Side-chain requirements for a nanobody against an LLM class flavin-dependent oxidoreductase

The nanobody covers a mostly helical surface of an LLM class flavin-dependent oxidoreductase from Actinomycetes. One helical stretch runs from aliphatic side chains into a cluster of charged ones, most of them acidic, and a neighbouring stretch ends in a pair of alanines before turning into a loop. All structures described here, and all gains, losses and unchanged outcomes, are estimated by computation rather than measured.

Target sequence: MKDVVTVPGSAQRPRLPITVGGQSPTLVRVAAELADAWNTHGPPGASDTEVLVITAEQNERLDRLAEAAGRDPASVRRSYTVFGPWDPRTGRHTYEEIFERFLAAGVSEFVLDWPGEAHLEEFERVAREVIPPPRTG

Starting nanobody sequence: QVQLQESGGGLVQPGGSLRLSCAASGFSFSGYRFRWYRQAPGEEREFVAFISAYDIAMNYADSVKGRFTISRDNGKNTLYLQMNSLKPEDTAVYFCVARKNYPRSSWGQGTQVTVSS

Predicted structure:
Amino acid sequence: MKDVVTVPGSAQRPRLPITVGGQSPTLVRVAAELADAWNTHGPPGASDTEVLVITAEQNERLDRLAEAAGRDPASVRRSYTVFGPWDPRTGRHTYEEIFERFLAAGVSEFVLDWPGEAHLEEFERVAREVIPPPRTG
Amino acid sequence: QVQLQESGGGLVQPGGSLRLSCAASGFSFSGYRFRWYRQAPGEEREFVAFISAYDIAMNYADSVKGRFTISRDNGKNTLYLQMNSLKPEDTAVYFCVARKNYPRSSWGQGTQVTVSS
């Protein structure tokens, strides 16, 4: 929290945003009930298929837990840290494939490592072509 | 707006099977996430089963795992719930629910399943 701006009608104490990371059913429930975001990089040792399936299952469980807690499920951001079997630097998956597959699994936000020089050209292309600029009013 | 219509409910003896269908209209079916919920009289709605967009994953309530199977036929725009080894506790109105984006869900009208000897 860098600055606090007080205006008429605004919140008097901005809440500290909370991100919960983890795989356990208890952590997913805590994220659903209390957090502003949930982050995952998949369970350790899982195959690429298993990571994708588990992420889709956990996102759906989080949706239902948030609804049960009286929250809009969209109020909890779903963040995937690209890691391990899905790391595009291994050459097995492209950034486009990762985004397409994990968006379908319920992810809405990605955390990417800065690539090494050998992968920078592809990373820059993806940033230009896959991630549209924000809309301006 | 998505319209959903459930069918296939009925009266069945314990141990029997039923297949519920949820026909959908007016949208691209394969990109939707679907759930089945059920509600017994005097109780809150209970999650039963989920199928993700593009069939990536399926989830089930612990009470139905191994007995129920969710599926879809994208060519017929129809969601299914195969219910085997039915128990009296499975008696409820069953609803299908569709959601493409997070905030909007569409609900069917429900179909009654009664498991009784």
């Amino acid at each position: 929290m860098k600055d606090v701006v007080t205006v008429p009608g605004s919140a008097q104490r901005p809440r500290l945003p909370i991100t919960v990371g983890g795989q356990s059913p208890t952590l997913v429930r805590v994220a659903a009930e209390l957090a502003d975001a949930w982050n995952t990089h998949g369970p350790p040792g899982a195959s690429d298929t298993e990571v994708l399936v588990i992420t889709a299952e956990q996102n759906e469980r989080l949706d239902r837990l948030a609804e049960a807690a009286g929250r809009d499920p969209a109020s909890v951001r779903r963040s995937y840290t690209v890691f391990g079997p899905w790391d595009p630097r291994t050459g097995r998956h492209t950034y486009e494939e990762i985004f397409e597959r994990f968006l379908a699994a319920g992810v809405s936000e990605f955390v990417l490592d800065w690539p090494g020089e050998a992968h920078l050209e592809e990373f820059e292309r993806v940033a230009r072509e896959v991630i549209p600029p924000p809309r301006t009013g | 707006q998505v319209q959903l219509q459930e069918s296939g409910g009925g009266l069945v003896q314990p141990g029997g099977s039923l297949r519920l269908s949820c026909a959908a209209s007016g949208f691209s079916f394969s990109g939707y996430r679907f759930r089945w919920y059920r509600q017994a009289p005097g109780e809150e709605r209970e999650f039963v089963a989920f199928i993700s967009a593009y069939d990536i994953a399926m989830n089930y309530a612990d009470s139905v795992k191994g007995r129920f199977t969710i599926s879809r036929d994208n060519g017929k725009n129809t969601l299914y719930l195969q219910m085997n080894s039915l128990k009296p506790e499975d008696t409820a109105v069953y609803f299908c629910v569709a959601r493409k984006n997070y905030p909007r869900s569409s609900w069917g009208q429900g179909t009654q399943v009664t498991v009784s000897s």

In the starting model, the binder's CDR2 residues Tyr54, Ile56 and Ala57 cover a hydrophobic patch formed by target Leu52, Val53 and Ala104. Binder Arg33, Arg35 and Arg99 form salt bridges with the target's acidic cluster of Glu60, Asp63 and Glu67. Each variant is made from, and compared with, the best design so far, called the current lead.

1. With Y102P in CDR3, the modelled interface improves, and the variant becomes the current lead. The tyrosine rests against target Ala74, whereas the proline has no persistent partner. The contacts therefore do not explain the gain.

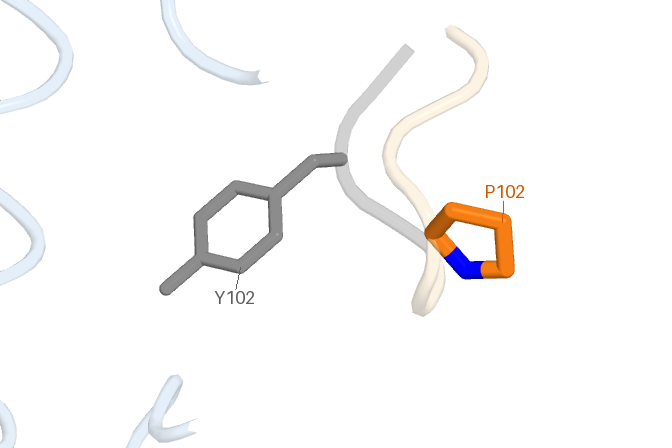
Y102P is shown with the old binder laid onto the new pose, the old side chain gray and the new one orange; target residues, blue in close-ups, are too distant to be drawn here. In every panel, a dashed line is a polar contact in that particular model; the text follows the consensus of the predictions, so the two can differ.

2. I56L in CDR2 is disfavored by the calculation, so isoleucine stays. Binder Ile56 touches target Leu52, Val53, Ala104 and Ala105, spanning both helical stretches. Leucine keeps only Leu52, and a new contact between binder Pro103 and target Pro73 does not compensate. Since the two side chains are isomers, the patch appears to select for shape beyond simple hydrophobicity.

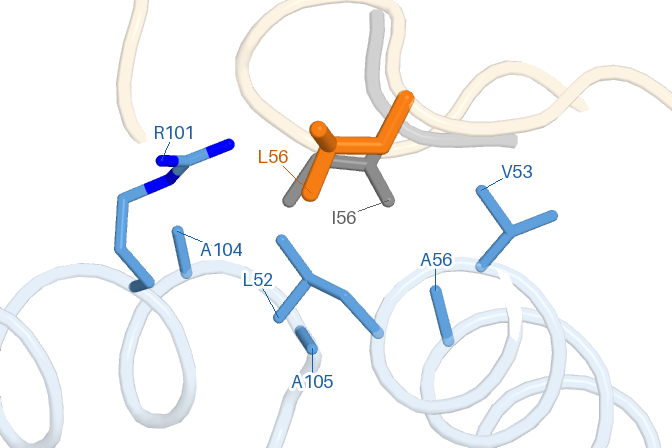
I56L is shown with target Leu52, Val53, Ala56, Arg101, Ala104 and Ala105.

3. The predicted effect of G31L+R33Q+A53G+Y54L is positive, and all four substitutions are carried forward. In CDR1, Leu31 brushes target Glu100 and Ala104, where glycine had no lasting contact, and Gln33 only grazes target Asp63 and Gly106, giving up the arginine's salt bridge to Asp63. Binder Arg35 also loses its bridge to target Glu67. In CDR2, Gly53 replaces alanine's packing against target Ala104 with a hydrogen bond between the two backbones, while Leu54 keeps the tyrosine's contact with Ala104 and adds target Glu100. A closer fit at this helix end plausibly outweighs the lost ion pairs, although no single substitution can be credited.

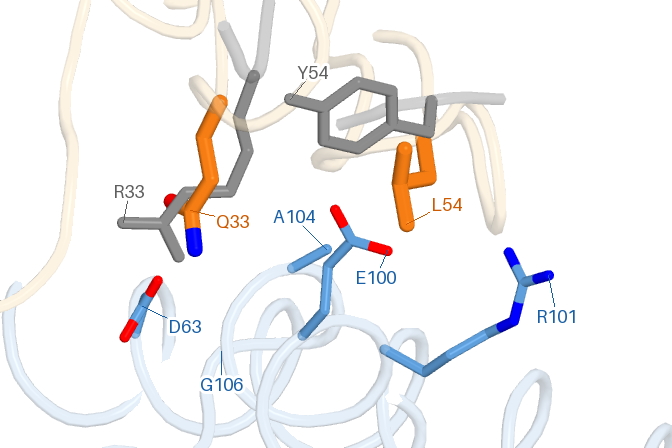
Y54L and R33Q are shown with target Asp63, Glu100, Arg101, Ala104 and Gly106.

4. With R35H+F50Y+I56E+N59R, the modelled interface deteriorates sharply, and the current lead stands. In the lead, binder Arg35 pairs with target Asp63, binder Phe50 lies against target Glu60, and binder Asn59 hydrogen bonds to that same glutamate. The variant cannot be placed reliably on the target. Putting a carboxylate where binder Ile56 meets the hydrophobic patch is a likely cost, but it cannot be separated from the other changes.

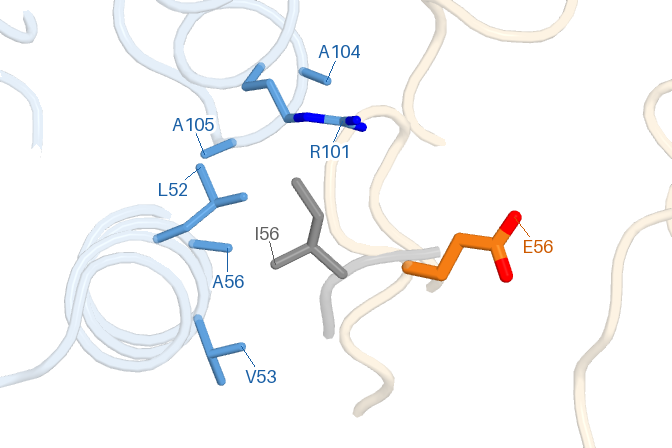
I56E, with the variant laid onto the earlier design's pose, is shown near target Leu52, Val53, Ala56, Ala104 and Ala105.

5. G53K in CDR2 is strongly disfavored by the calculation and is discarded. Binder Gly53 makes the backbone hydrogen bond to target Ala104, and with lysine no dependable arrangement of the complex emerges. Such a close approach between main chains probably leaves little room for a long side chain.

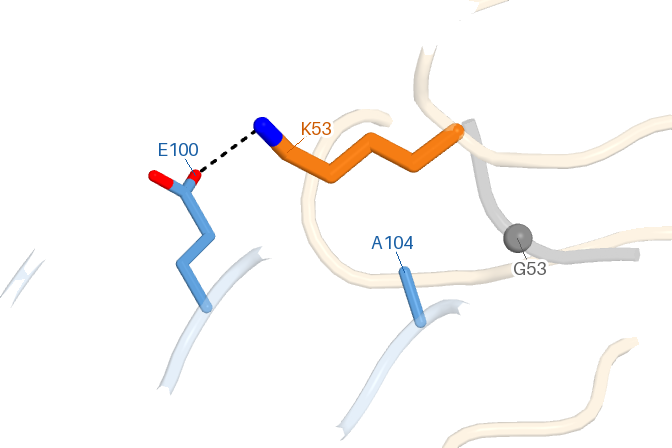
G53K is shown with target Glu100 and Ala104.

6. S52N, at the adjacent CDR2 position, has a strongly negative predicted effect and is not kept. Binder Ser52 makes only a glancing contact with target Ala104, yet asparagine leaves the binding mode uncertain. The serine may occupy a tight space or support the shape of the loop, neither of which requires much direct contact.

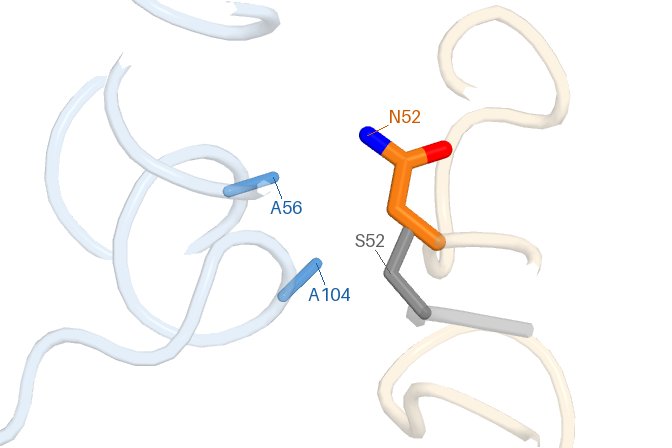
S52N is shown with target Ala56 and Ala104.

7. Under S52K, the modelled interface deteriorates severely, and serine is retained. The light touch on target Ala104 gives way to a complex with no well-defined geometry. Lysine could in principle pair with nearby target Glu60, but the result suggests that a complementary charge does not make up for a poor fit.

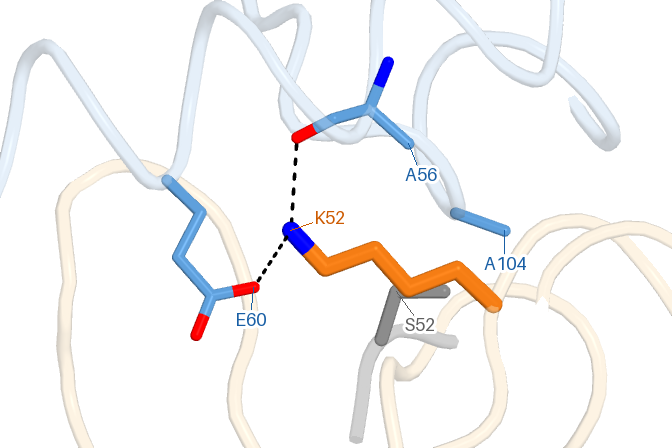
S52K is shown with target Ala56, Glu60 and Ala104.

8. The calculation heavily disfavors S52F, leaving the current lead unchanged. An aromatic ring might seem suited to the nonpolar surface around target Ala104, which serine only skims, but the variant has no trustworthy placement. Polar, charged and aromatic replacements all fare badly, which points to their greater size or to the loss of a specific role for the serine hydroxyl.

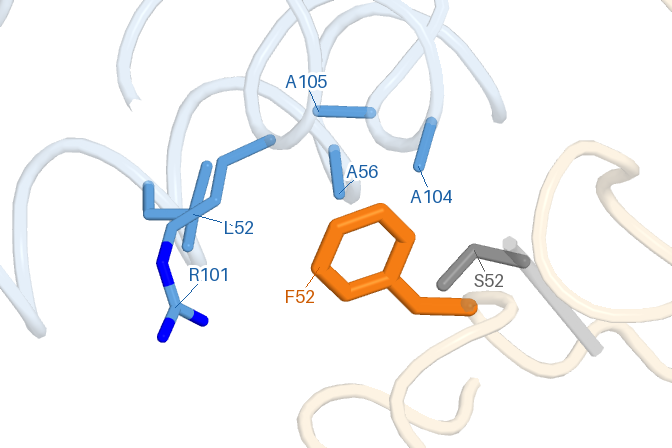
S52F is shown with target Leu52, Ala56, Arg101, Ala104 and Ala105.

9. For F50Y+S52R+G53F+I56T, the predicted effect is strongly negative, and none of the substitutions is adopted. The lead's CDR2 contacts with target Glu60 and the hydrophobic patch have no reliable counterpart in the variant. Bulky residues replace binder Ser52 and Gly53 beside target Ala104, and threonine offers less nonpolar surface than binder Ile56. Crowding would agree with the earlier single substitutions, though the individual contributions are unresolved.

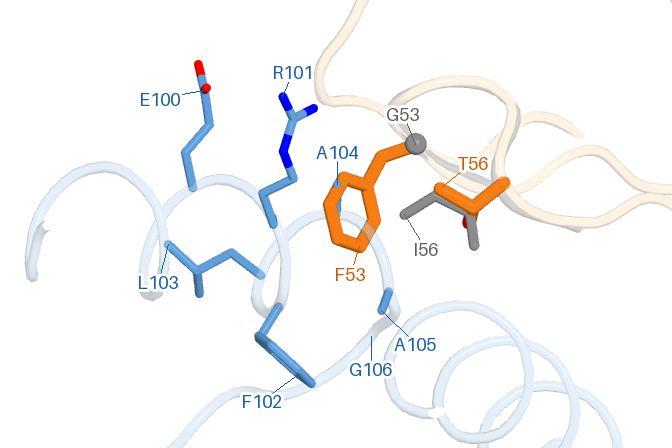
I56T and G53F, with the variant laid onto the earlier design's pose, are shown beside the target segment from Glu100 to Gly106.

10. N101G in CDR3 is favored by the calculation and enters the current lead. The asparagine hydrogen bonds to the backbone of target Leu103 and Val107, whereas glycine holds no stable contact. Elsewhere, binder framework residue Tyr37 gains a hydrogen bond to target Arg64, and binder Arg35 comes close to that same arginine, a potentially repulsive pairing. Glycine may let the loop relax and the binder settle differently, but these mixed contact changes do not establish a cause.

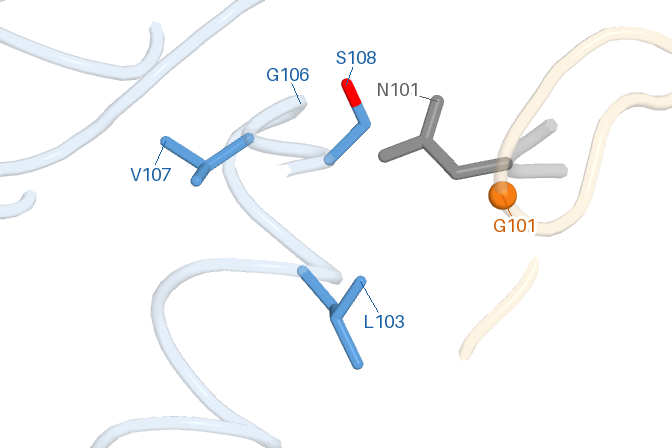
N101G is shown with target Leu103, Gly106, Val107 and Ser108.

11. P102N leaves the modelled interface about as good as before, so the current lead keeps its proline. Binder Pro102 by now rests on target Ser108, and asparagine finds no regular partner. That contact seems to count for little, and the earlier gain at this position may owe more to removing tyrosine than to introducing proline.

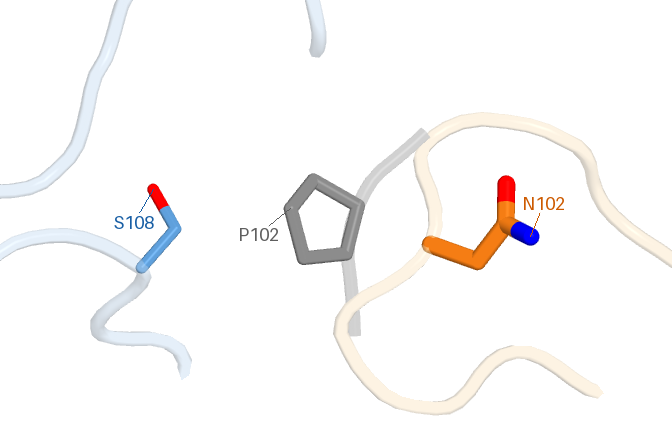
P102N is shown with target Ser108.

12. The predicted effect of S30R in CDR1 is neutral, and the variant does not replace the current lead. Serine makes no sustained contact, while arginine forms a salt bridge with target Glu100. An ion pair near the rim of an interface may only just repay the cost of shedding water and immobilizing a flexible side chain.

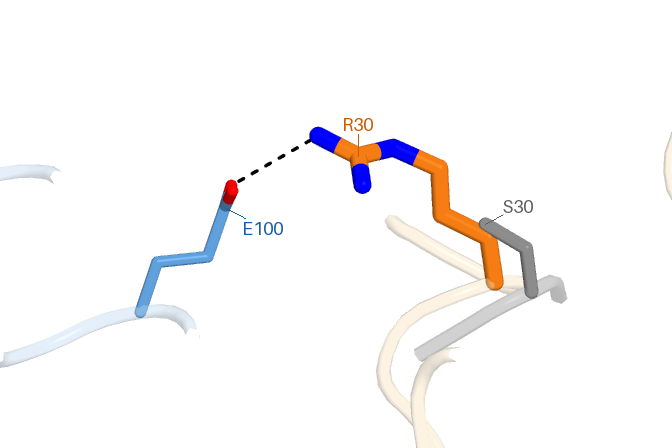
S30R is shown with target Glu100.

13. With S52K+I56V+N59Y, the modelled interface deteriorates greatly, and the variant is set aside. Valine shortens the binder side chain that spans the hydrophobic patch, and tyrosine replaces the amide that hydrogen bonds to target Glu60. The resulting complex is too uncertain for new contacts to be assigned. Because S52K is highly damaging alone, the outcome says little about the other two substitutions.

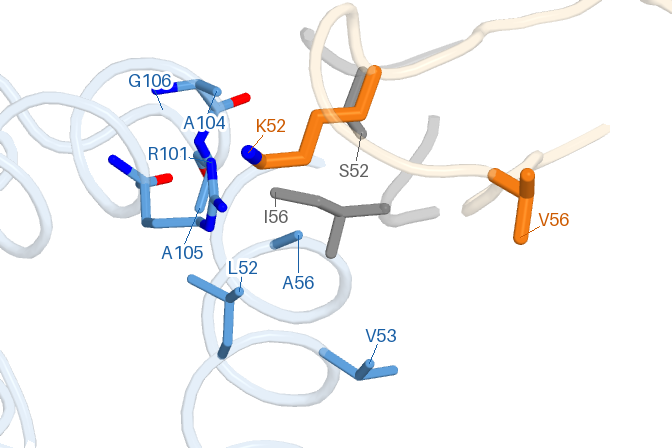
I56V and S52K, with the variant laid onto the earlier design's pose, are shown near target Leu52, Val53, Ala56, Ala104 and Ala105.

14. F50N+G53K+A57P+P102T is disfavored by a wide margin in the calculation and is dropped. In the lead, binder Phe50, Ala57 and Pro102 sit against target Glu60, Ala56 and Ser108, respectively, while the variant has no credible docking. G53K, at the backbone hydrogen bond to target Ala104, could account for the loss by itself, although removing the aromatic ring or constraining CDR2 with proline may add to it.

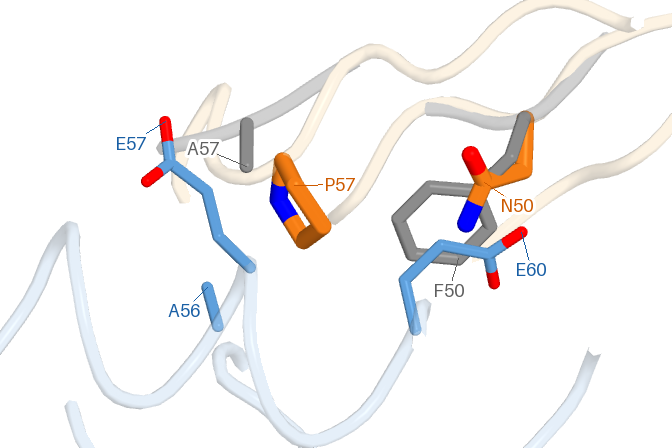
F50N and A57P, with the variant laid onto the earlier design's pose, are shown near target Ala56, Glu57 and Glu60.

15. G53P+I56M+N59L+P102Q has a large negative predicted effect, and the current lead is retained. The lead's contacts at these positions, with the hydrophobic patch and target Glu60 and Ser108, cannot be followed into a variant whose position is so poorly defined. Proline lacks glycine's amide hydrogen and flexibility, so it may disrupt the backbone bond to target Ala104, and a leucine side chain cannot hydrogen bond to target Glu60. Neither explanation is tested in isolation.

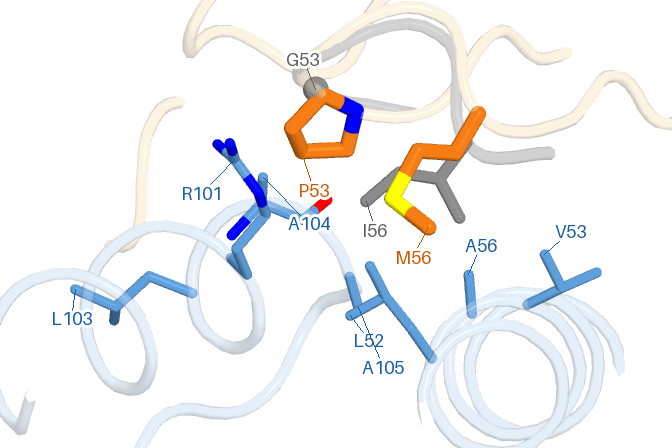
I56M and G53P, with the variant laid onto the earlier design's pose, are shown near target Leu52, Val53, Ala56, Ala104 and Ala105.

16. The calculation strongly disfavors L31G+F50M+S52G+L54I, which is not carried forward. In the lead, binder Leu31 meets target Glu100, binder Phe50 meets target Glu60, and binder Leu54 covers target Arg101 and Ala104. The variant yields no convincing complex, even though no side chain grows larger. Lost packing, altered branching or a looser loop without binder Ser52 could each be responsible, so avoiding bulk does not appear sufficient.

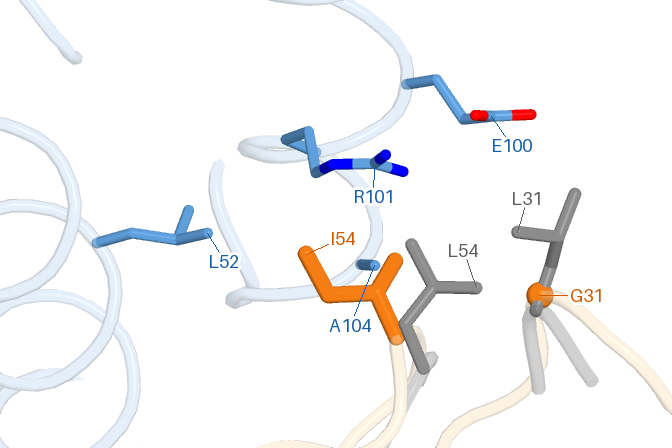
L54I and L31G, with the variant laid onto the earlier design's pose, are shown near target Leu52, Glu100, Arg101 and Ala104.

17. With S30R+K100Y+S105D, the modelled interface improves, and the variant becomes the current lead. None of the replaced residues has a lasting target contact. Binder Arg30 now bridges to target Glu100, and in CDR3, Tyr100 lies against target Leu103 while Asp105 remains without a partner. Binder Tyr37 also gains packing against target Glu67, and binder Arg99 approaches the like charge of target Arg78. Since S30R alone is neutral, the gain probably involves the CDR3 substitutions. The tyrosine's nonpolar contact is a plausible source, but it is not isolated.

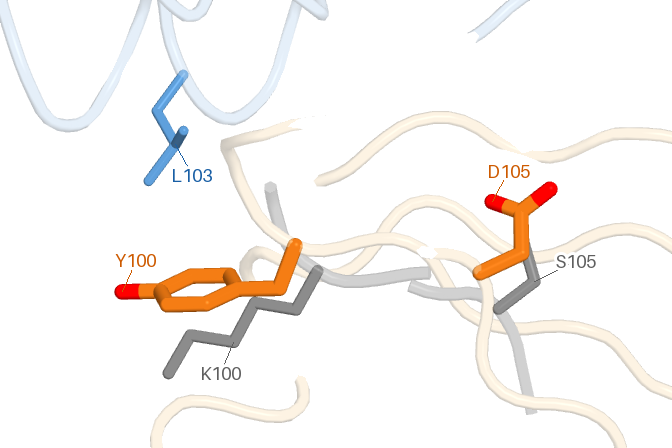
K100Y and S105D are shown with target Leu103.

The best design overall is variant 17, which differs from the start by S30R+G31L+R33Q+A53G+Y54L+K100Y+N101G+Y102P+S105D. The calculation favors it greatly over the starting nanobody, although confidence in its predicted interface is only moderate.

Final nanobody sequence: QVQLQESGGGLVQPGGSLRLSCAASGFSFRLYQFRWYRQAPGEEREFVAFISGLDIAMNYADSVKGRFTISRDNGKNTLYLQMNSLKPEDTAVYFCVARYGPPRDSWGQGTQVTVSS

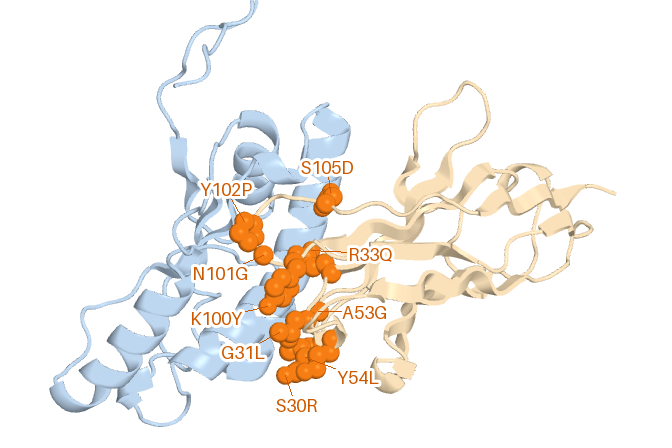
The whole final complex is shown with the target pale blue, the binder pale orange and the side chains that differ from the start as orange spheres.

Against this target, the predictions favor a binder whose CDR2 fits closely around target Ala104. That means serine at binder position 52, glycine at 53 for the backbone hydrogen bond, and isoleucine at 56 to reach from target Leu52, Val53 and Ala56 across to Ala104 and Ala105. Around this core, the preferred design lays nonpolar surface from binder Leu31, Leu54 and Tyr100 along the target stretch from Glu100 to Ala104, though each of these residues is supported only in combination.

On the charged part of the surface, the favored model pairs binder Arg35 with target Glu60 and Asp63, and binder Arg99 with target Asp63. Binder Phe50 and Asn59 offer target Glu60 an aromatic face and a hydrogen bond, while binder Tyr37 and Phe47 meet target Glu67 and Arg64, respectively. None of these binder residues is varied alone. In CDR3, the predictions prefer glycine at 101 and accept proline or asparagine at 102, without needing direct contact from either position. They argue against larger side chains at binder positions 52 and 53, against treating leucine as equivalent to isoleucine at 56, and against assuming that an added salt bridge will by itself raise predicted affinity.